The target is a metal-dependent transcriptional regulator from Archaea.

Target sequence: MSNVYRYLKEIYRAYEEGIPLVGPTQISKALNVSKSTAHHMLKNMASMGYGIYMERKGFMLNEKGMEMARKIMRKHRIIESFLVSTFSMSACQACEEAGRIDGCIGDEIVEMMEKRFNYTTCPCGKEIPK

Starting binder sequence: MDEGARQELLGLLSRFMARTKRLLAEAQAAANKDRSLIFRLKIDLKMAQTQYNIVAYDSDEDGEQVYQAQVAIYRRLDEQ

This is the structural model for those sequences.
Amino acid sequence: MSNVYRYLKEIYRAYEEGIPLVGPTQISKALNVSKSTAHHMLKNMASMGYGIYMERKGFMLNEKGMEMARKIMRKHRIIESFLVSTFSMSACQACEEAGRIDGCIGDEIVEMMEKRFNYTTCPCGKEIPK
Amino acid sequence: MDEGARQELLGLLSRFMARTKRLLAEAQAAANKDRSLIFRLKIDLKMAQTQYNIVAYDSDEDGEQVYQAQVAIYRRLDEQ
């Protein structure tokens, strides 16, 4: 999976908690990477056109970044729900496994999972983005 | 940051926030709530307010970054 997807998902989770600007400290804790690694990736994501990185304020997604974050989080949470409901995985294990495949799975397969099993919230209790 | 550019973006953000507040109130008042829509409207509003505050009150460098990244998007949204 692309590292970009890991960061997009964490920034999206921060938005769910009401945090509109995400800095290296928060990312470092969430992804268990150094602050230096988080800083470099946030700069890279800005140069790739996913958002604005103001070094003293944090990273904010633009429209392109938000749409990609929404899309990957949707796939992630549908896969988590599938793994928990089908294999009785713990929420933690399902999150880890979903992260391994969410960037590689096709949109059509994710939609088929959602339709067949009628998922609306993930095991974590959060909404599955539409 | 050019003062004309600042005033343009502040105007776009202000109008976007006003429209978003109205849509959010309508979505929250609906009998069959669309929670995904409510979430997205809340995020849109929070991000717009944050950008407004940066452009209005923070350094010209930070305001210019927001302008260059966002003005085209908010111009398009203002036309809707």

All structures and outcomes here are computed predictions, untested by experiment.

## Mutant 1: positions 47 and 65

Our model estimates that swapping the binder's methionine 47 to tyrosine and glutamine 65 to glutamate greatly diminishes binding relative to the starting design, our initial baseline. Originally, these residues rest against target Met60 and Ile52, respectively. The mutant cannot be placed reliably, so its contacts offer no explanation.

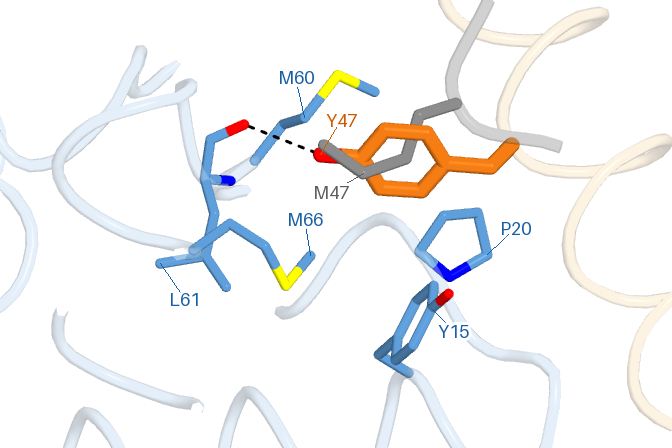
Methionine 47 to tyrosine, with the old side chain gray, the new one orange, and target residues including Tyr15 and Met60 blue. Throughout, dashed lines are the polar contacts of just the one model drawn; the text goes by what most predictions agree on, which may be fewer bonds.

## Mutant 2: positions 47 and 62

Consider methionine 47 to arginine with aspartate 62 to glutamine. The prediction is reduced binding. Arg47 leaves target Met60 for Tyr15, Met66 and a hydrogen bond to the Leu61 backbone. Gln62 trades target Met54 for Lys57 and the Glu55 backbone. The new contacts apparently fail to compensate for the old.

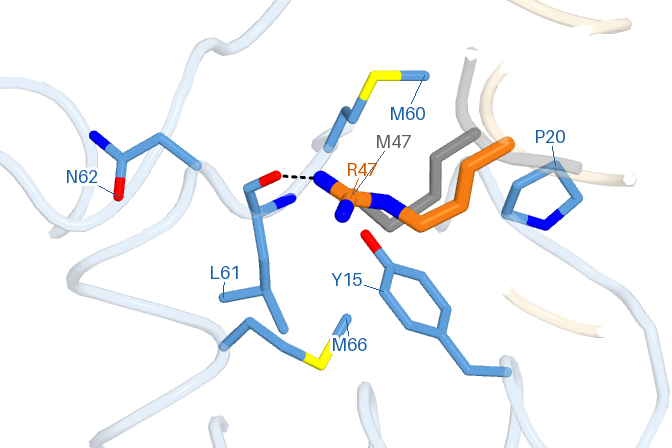
Methionine 47 to arginine, beside target Tyr15, Met60, Leu61 and Met66.

## Mutant 3: positions 36 and 43

Carrying serine 36 to alanine and isoleucine 43 to glycine, the design is predicted to bind more strongly than the baseline. Position 36 releases target Lys130, and Gly43 only grazes target Tyr15. Binder Met47 gains target Pro20, while binder Phe39 loses target Tyr12. Removing bulk may let the helix settle better. Both swaps enter the baseline.

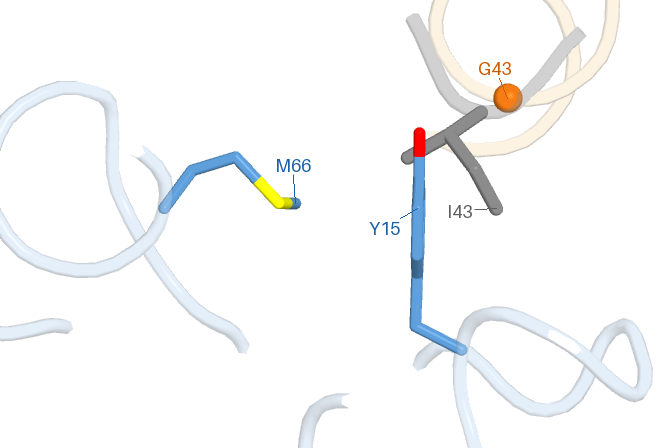
Isoleucine 43 to glycine, beside target Tyr15 and Met66.

## Mutant 4: positions 66 and 69

Swapping valine 66 to tyrosine and alanine 69 to asparagine is expected to strongly disfavor complex formation. Both original side chains lie by target Ile52, where larger ones may not fit. No dependable arrangement emerges, and the baseline stands.

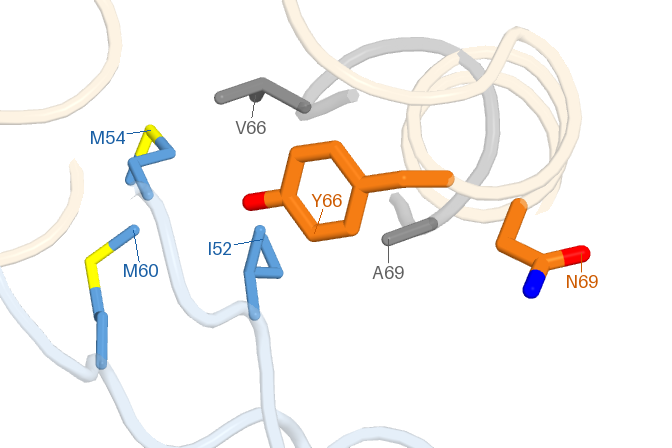
Valine 66 to tyrosine and alanine 69 to asparagine, overlaid on the baseline pose beside target Ile52, Met54 and Met60.

## Mutant 5: positions 39 and 51

Our model estimates that phenylalanine 39 to valine with glutamine 51 to phenylalanine boosts binding. The binder shifts, taking position 39 from target Tyr15 and Glu16 to Lys126. Phe51 retains target Met60 and adds Pro20, nonpolar partners suited to an aromatic ring. Binder Arg40 leaves the like-charged target Arg70 and meets Glu127. Either swap could be responsible, and both join the baseline.

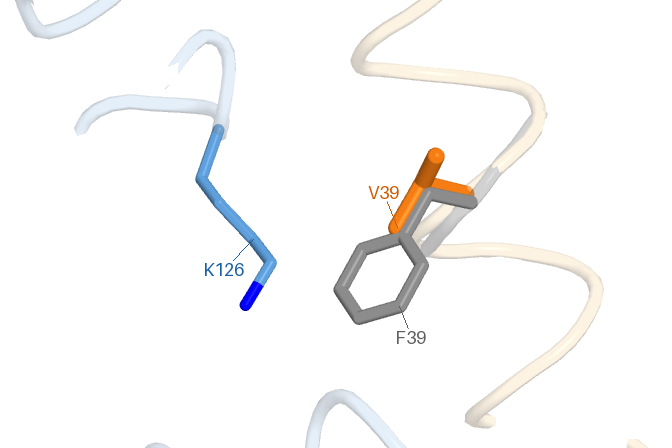
Phenylalanine 39 to valine beside target Lys126, with the old binder overlaid on the new pose.

## Mutant 6: positions 46 and 76

Take lysine 46 to glutamate with arginine 76 to phenylalanine. The prediction is sharply reduced binding, with no reliable placement. In the baseline, Lys46 touches target Gly18, and Arg76 forms a salt bridge with target Glu63. Phenylalanine cannot make that bridge, and Glu46 may be repelled by target Glu16 and Glu17.

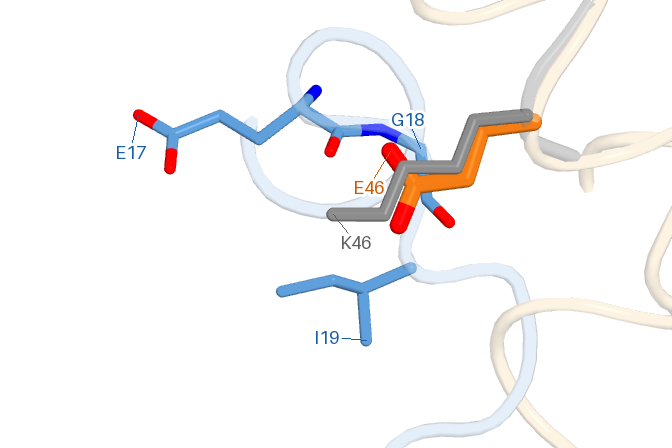
Lysine 46 to glutamate, overlaid on the baseline pose beside target Glu17, Gly18 and Ile19.

## Mutant 7: positions 39 and 50

With valine 39 to histidine and threonine 50 to isoleucine, the design is predicted to bind much like the baseline. His39 exchanges target Lys126 for hydrogen bonds to Glu17 and the Glu16 backbone, while position 50 stays against target Pro20. The trade appears even, and neither swap is kept.

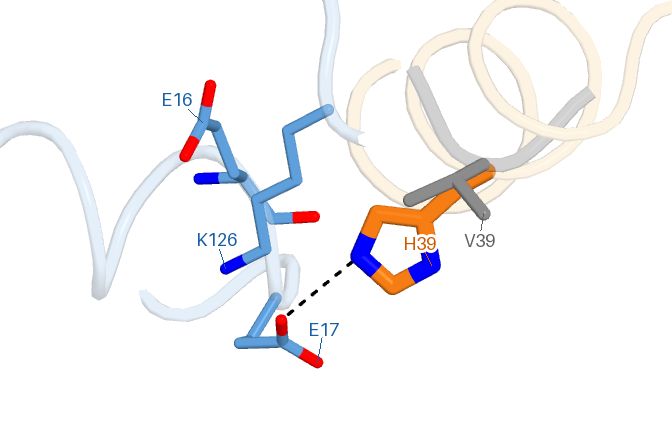
Valine 39 to histidine, beside target Glu16, Glu17 and Lys126.

## Mutant 8: positions 58 and 65

Swapping aspartate 58 to glutamate and glutamine 65 to leucine is expected to disfavor complex formation. Position 58 keeps its salt bridge to target Lys57, and position 65 still lies against target Ile52 and Met54. These unchanged partners leave the loss unexplained.

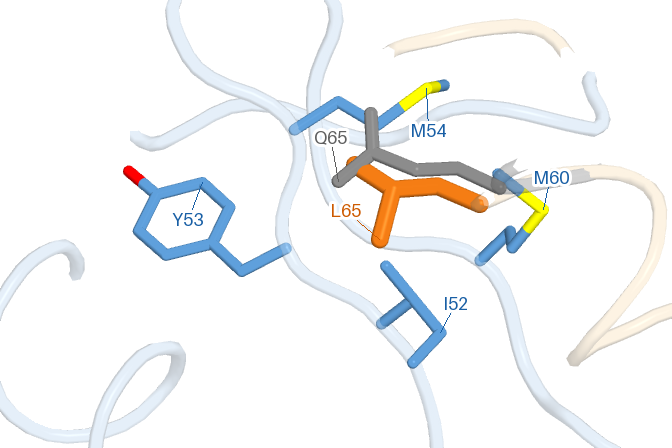
Glutamine 65 to leucine, beside target Ile52 and Met54.

## Mutant 9: positions 40 and 51

Our model estimates that arginine 40 to histidine with phenylalanine 51 to tyrosine diminishes binding. The shorter, mostly neutral His40 loses the salt bridge to target Glu127. The more polar Tyr51 keeps target Pro20 but loses Met60. A new bridge from binder Arg76 to target Glu67 seems insufficient compensation.

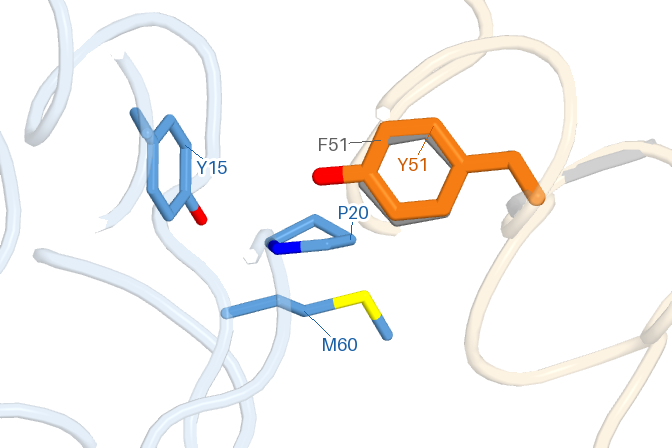
Phenylalanine 51 to tyrosine, beside target Tyr15, Pro20 and Met60.

## Mutant 10: positions 65 and 69

Consider glutamine 65 to tryptophan with alanine 69 to tryptophan. Predicted binding falls steeply, and no credible complex results. Baseline Gln65 contacts target Ile52 and Met54, while Ala69 nestles among target Ile52, Met60 and Asn62. Such large rings plausibly overcrowd this patch.

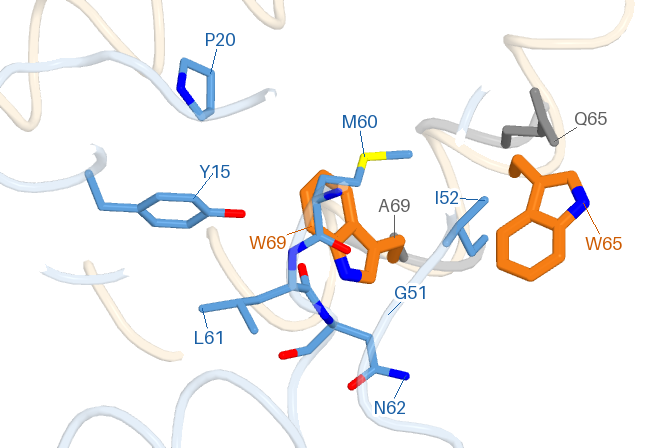
Glutamine 65 and alanine 69 to tryptophan, overlaid on the baseline pose beside target Ile52, Met60 and Asn62.

## Mutant 11: positions 47 and 69

Carrying methionine 47 to leucine and alanine 69 to glutamine, the design is predicted to bind far more weakly. Leu47 keeps target Tyr15 and Pro20, adding Gly18 and Ile19. Gln69 retains alanine's partners, but binder Ala72 and Ile73 lose target Glu63 and Asn62, respectively. The longer glutamine may prop its helix away from the target.

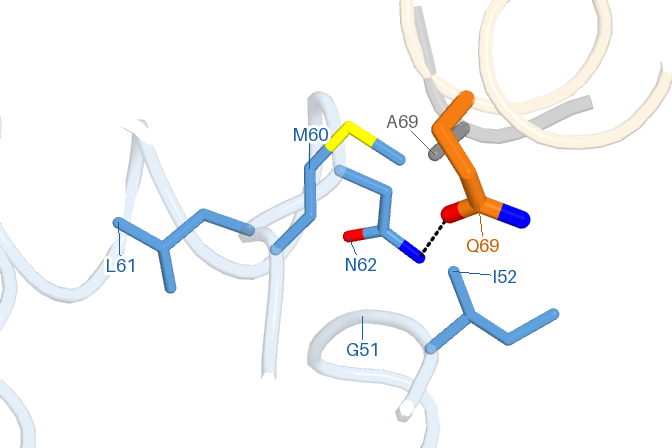
Alanine 69 to glutamine, beside target Ile52, Met60 and Asn62.

## Mutant 12: positions 69 and 73

Swapping alanine 69 to leucine and isoleucine 73 to serine is expected to disfavor complex formation. Leu69 keeps the same neighbors, but Ser73 gives up target Asn62 and Glu63. Binder Gln70 gains target Met60 while losing its hydrogen bond to the target's Leu61 backbone. Crowding at 69 and lost packing at 73 could both contribute.

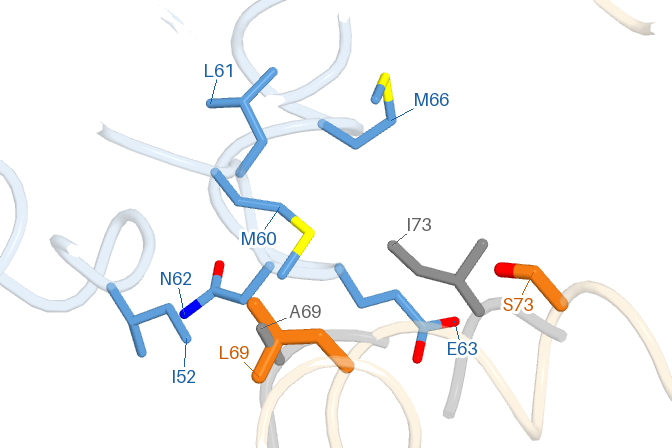
Alanine 69 to leucine and isoleucine 73 to serine, beside target Ile52, Met60, Asn62 and Glu63.

## Mutant 13: positions 46 and 58

Our model estimates that lysine 46 to leucine with aspartate 58 to glutamate leaves binding essentially unchanged. Leu46 still touches target Gly18, and Glu58 still bridges to target Lys57, although binder Asp62 no longer does. Glutamate's apparent tolerance here casts suspicion on Leu65 in mutant 8. Neither swap is retained.

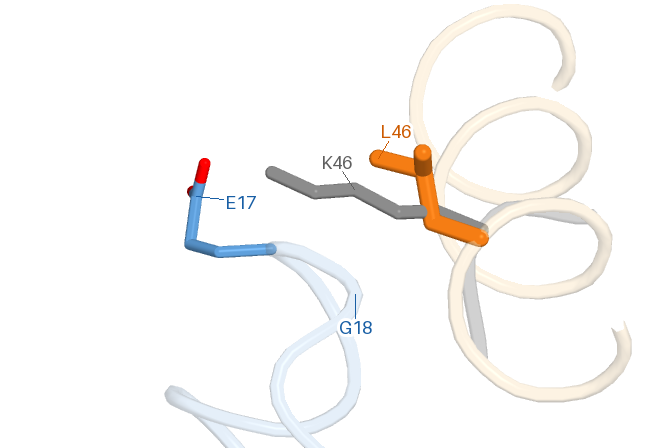
Lysine 46 to leucine, beside target Glu17 and Gly18.

## Mutant 14: positions 43 and 47

Take glycine 43 to serine with methionine 47 to leucine. The prediction is no appreciable change in binding. Where glycine only skims the surface, Ser43 hydrogen-bonds to the target's Glu16 backbone. Leu47 again adds target Gly18 and Ile19, while binder Ala36 loses target Lys126. Leucine thus seems tolerable, suggesting that Gln69 is the liability in mutant 11. The baseline stands.

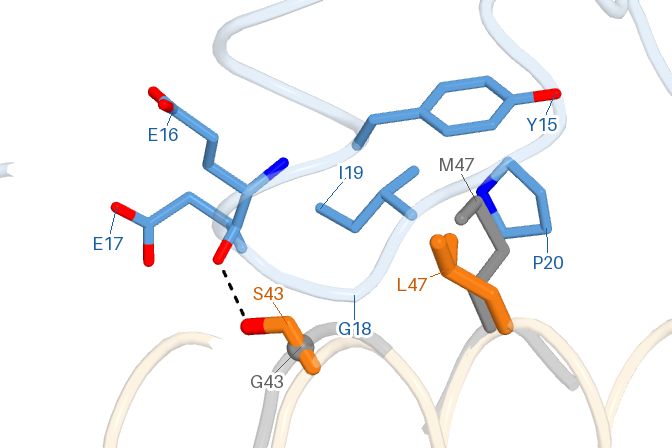
Glycine 43 to serine and methionine 47 to leucine, beside target Tyr15 through Pro20.

## Mutant 15: positions 40 and 73

With arginine 40 to glutamine and isoleucine 73 to alanine, the design is predicted to be a much weaker binder. In a shifted pose, Gln40 forfeits the salt bridge to target Glu127, instead touching Arg70 and hydrogen-bonding through its own backbone to target Tyr15. Ala73 loses target Asn62 and scarcely reaches Glu63, and binder Phe51 loses target Pro20. Both swaps may remove anchors.

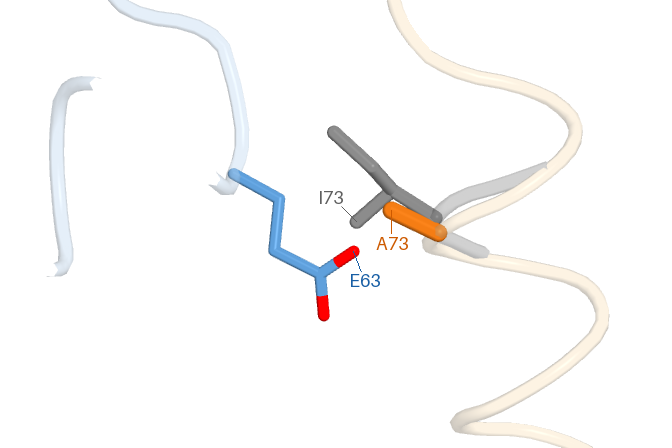
Isoleucine 73 to alanine beside target Glu63, with the old binder overlaid on the new pose.

## Mutant 16: positions 54 and 73

Swapping isoleucine 54 to alanine and isoleucine 73 to threonine is expected to strongly disfavor complex formation. Ala54 loses target Lys57 and merely brushes Met54, while Thr73 keeps target Glu63 but not Asn62. The binder moves, and its Ala36 and Arg40 lose their packing against target Glu127. The isoleucines' nonpolar bulk may hold the helices in place.

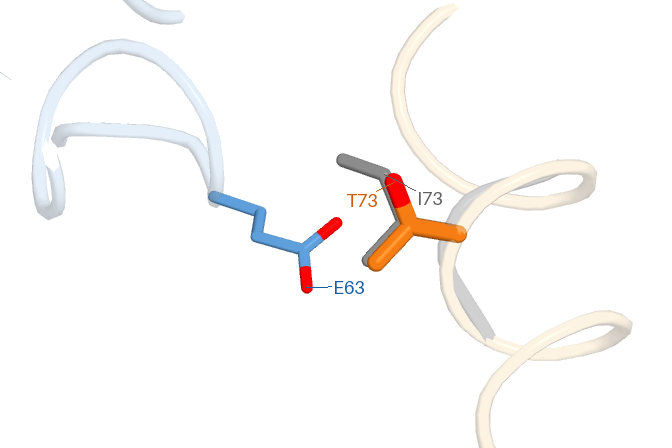
Isoleucine 73 to threonine beside target Glu63, with the old binder overlaid on the new pose.

## Mutant 17: positions 46 and 66

Our model estimates that lysine 46 to aspartate with valine 66 to phenylalanine greatly diminishes binding. Asp46 only grazes target Gly18 and Pro20, and Phe66 leaves target Met54 and Met60 for Ile52. The pose changes, returning binder Arg40 to the like-charged target Arg70. Negative charge at 46 and excess bulk at 66 are both plausible causes.

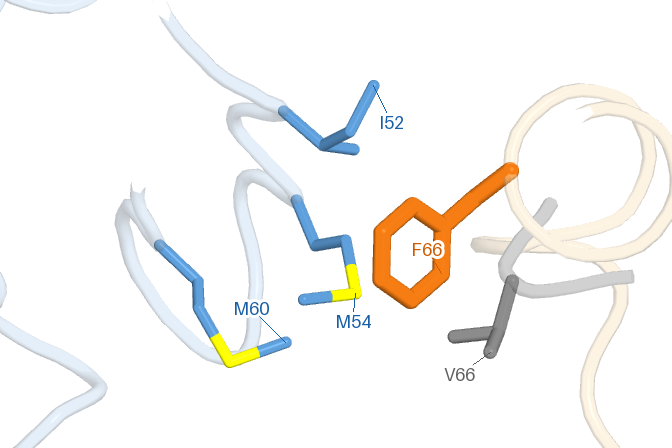
Valine 66 to phenylalanine beside target Ile52, Met54 and Met60, with the old binder overlaid on the new pose.

## What the target wants

The best design is mutant 5, predicted to bind far better than the start. It carries serine 36 to alanine, phenylalanine 39 to valine, isoleucine 43 to glycine and glutamine 51 to phenylalanine.

Final sequence: MDEGARQELLGLLSRFMARTKRLLAEAQAAANKDRALIVRLKGDLKMAQTFYNIVAYDSDEDGEQVYQAQVAIYRRLDEQ

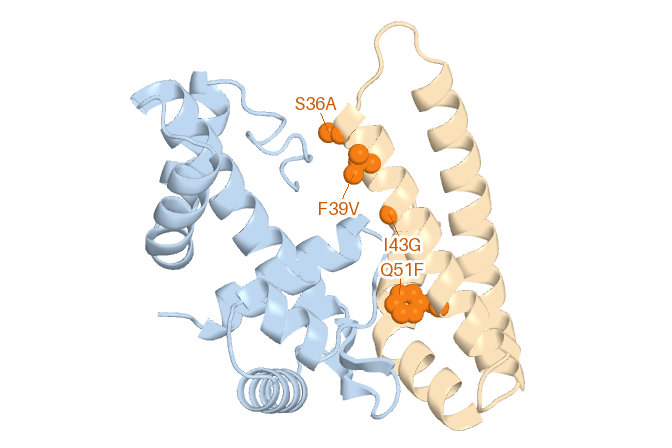
The final complex, with the target pale blue, the binder pale orange, and side chains that differ from the start as orange spheres.

Because the swaps come in pairs, preferences at single positions are inferences. On the binder's second helix, the predictions favor small residues at 36 and 43, arginine at 40 facing target Glu127, and nonpolar side chains at 47, 51 and 54 against target Tyr15, Pro20, Met60 and Lys57. Positions 39 and 50 appear more permissive, and either acidic residue at loop position 58 can pair with target Lys57.

On the third helix, they favor retaining Gln65, compact Val66 and Ala69 against the target's Ile52, Met54 and Met60 patch, with the binder's Ile73 and Arg76 beside target Glu63. They argue against enlarging 66 or 69, shrinking 73, placing negative charge at 46, or giving up the arginine salt bridges.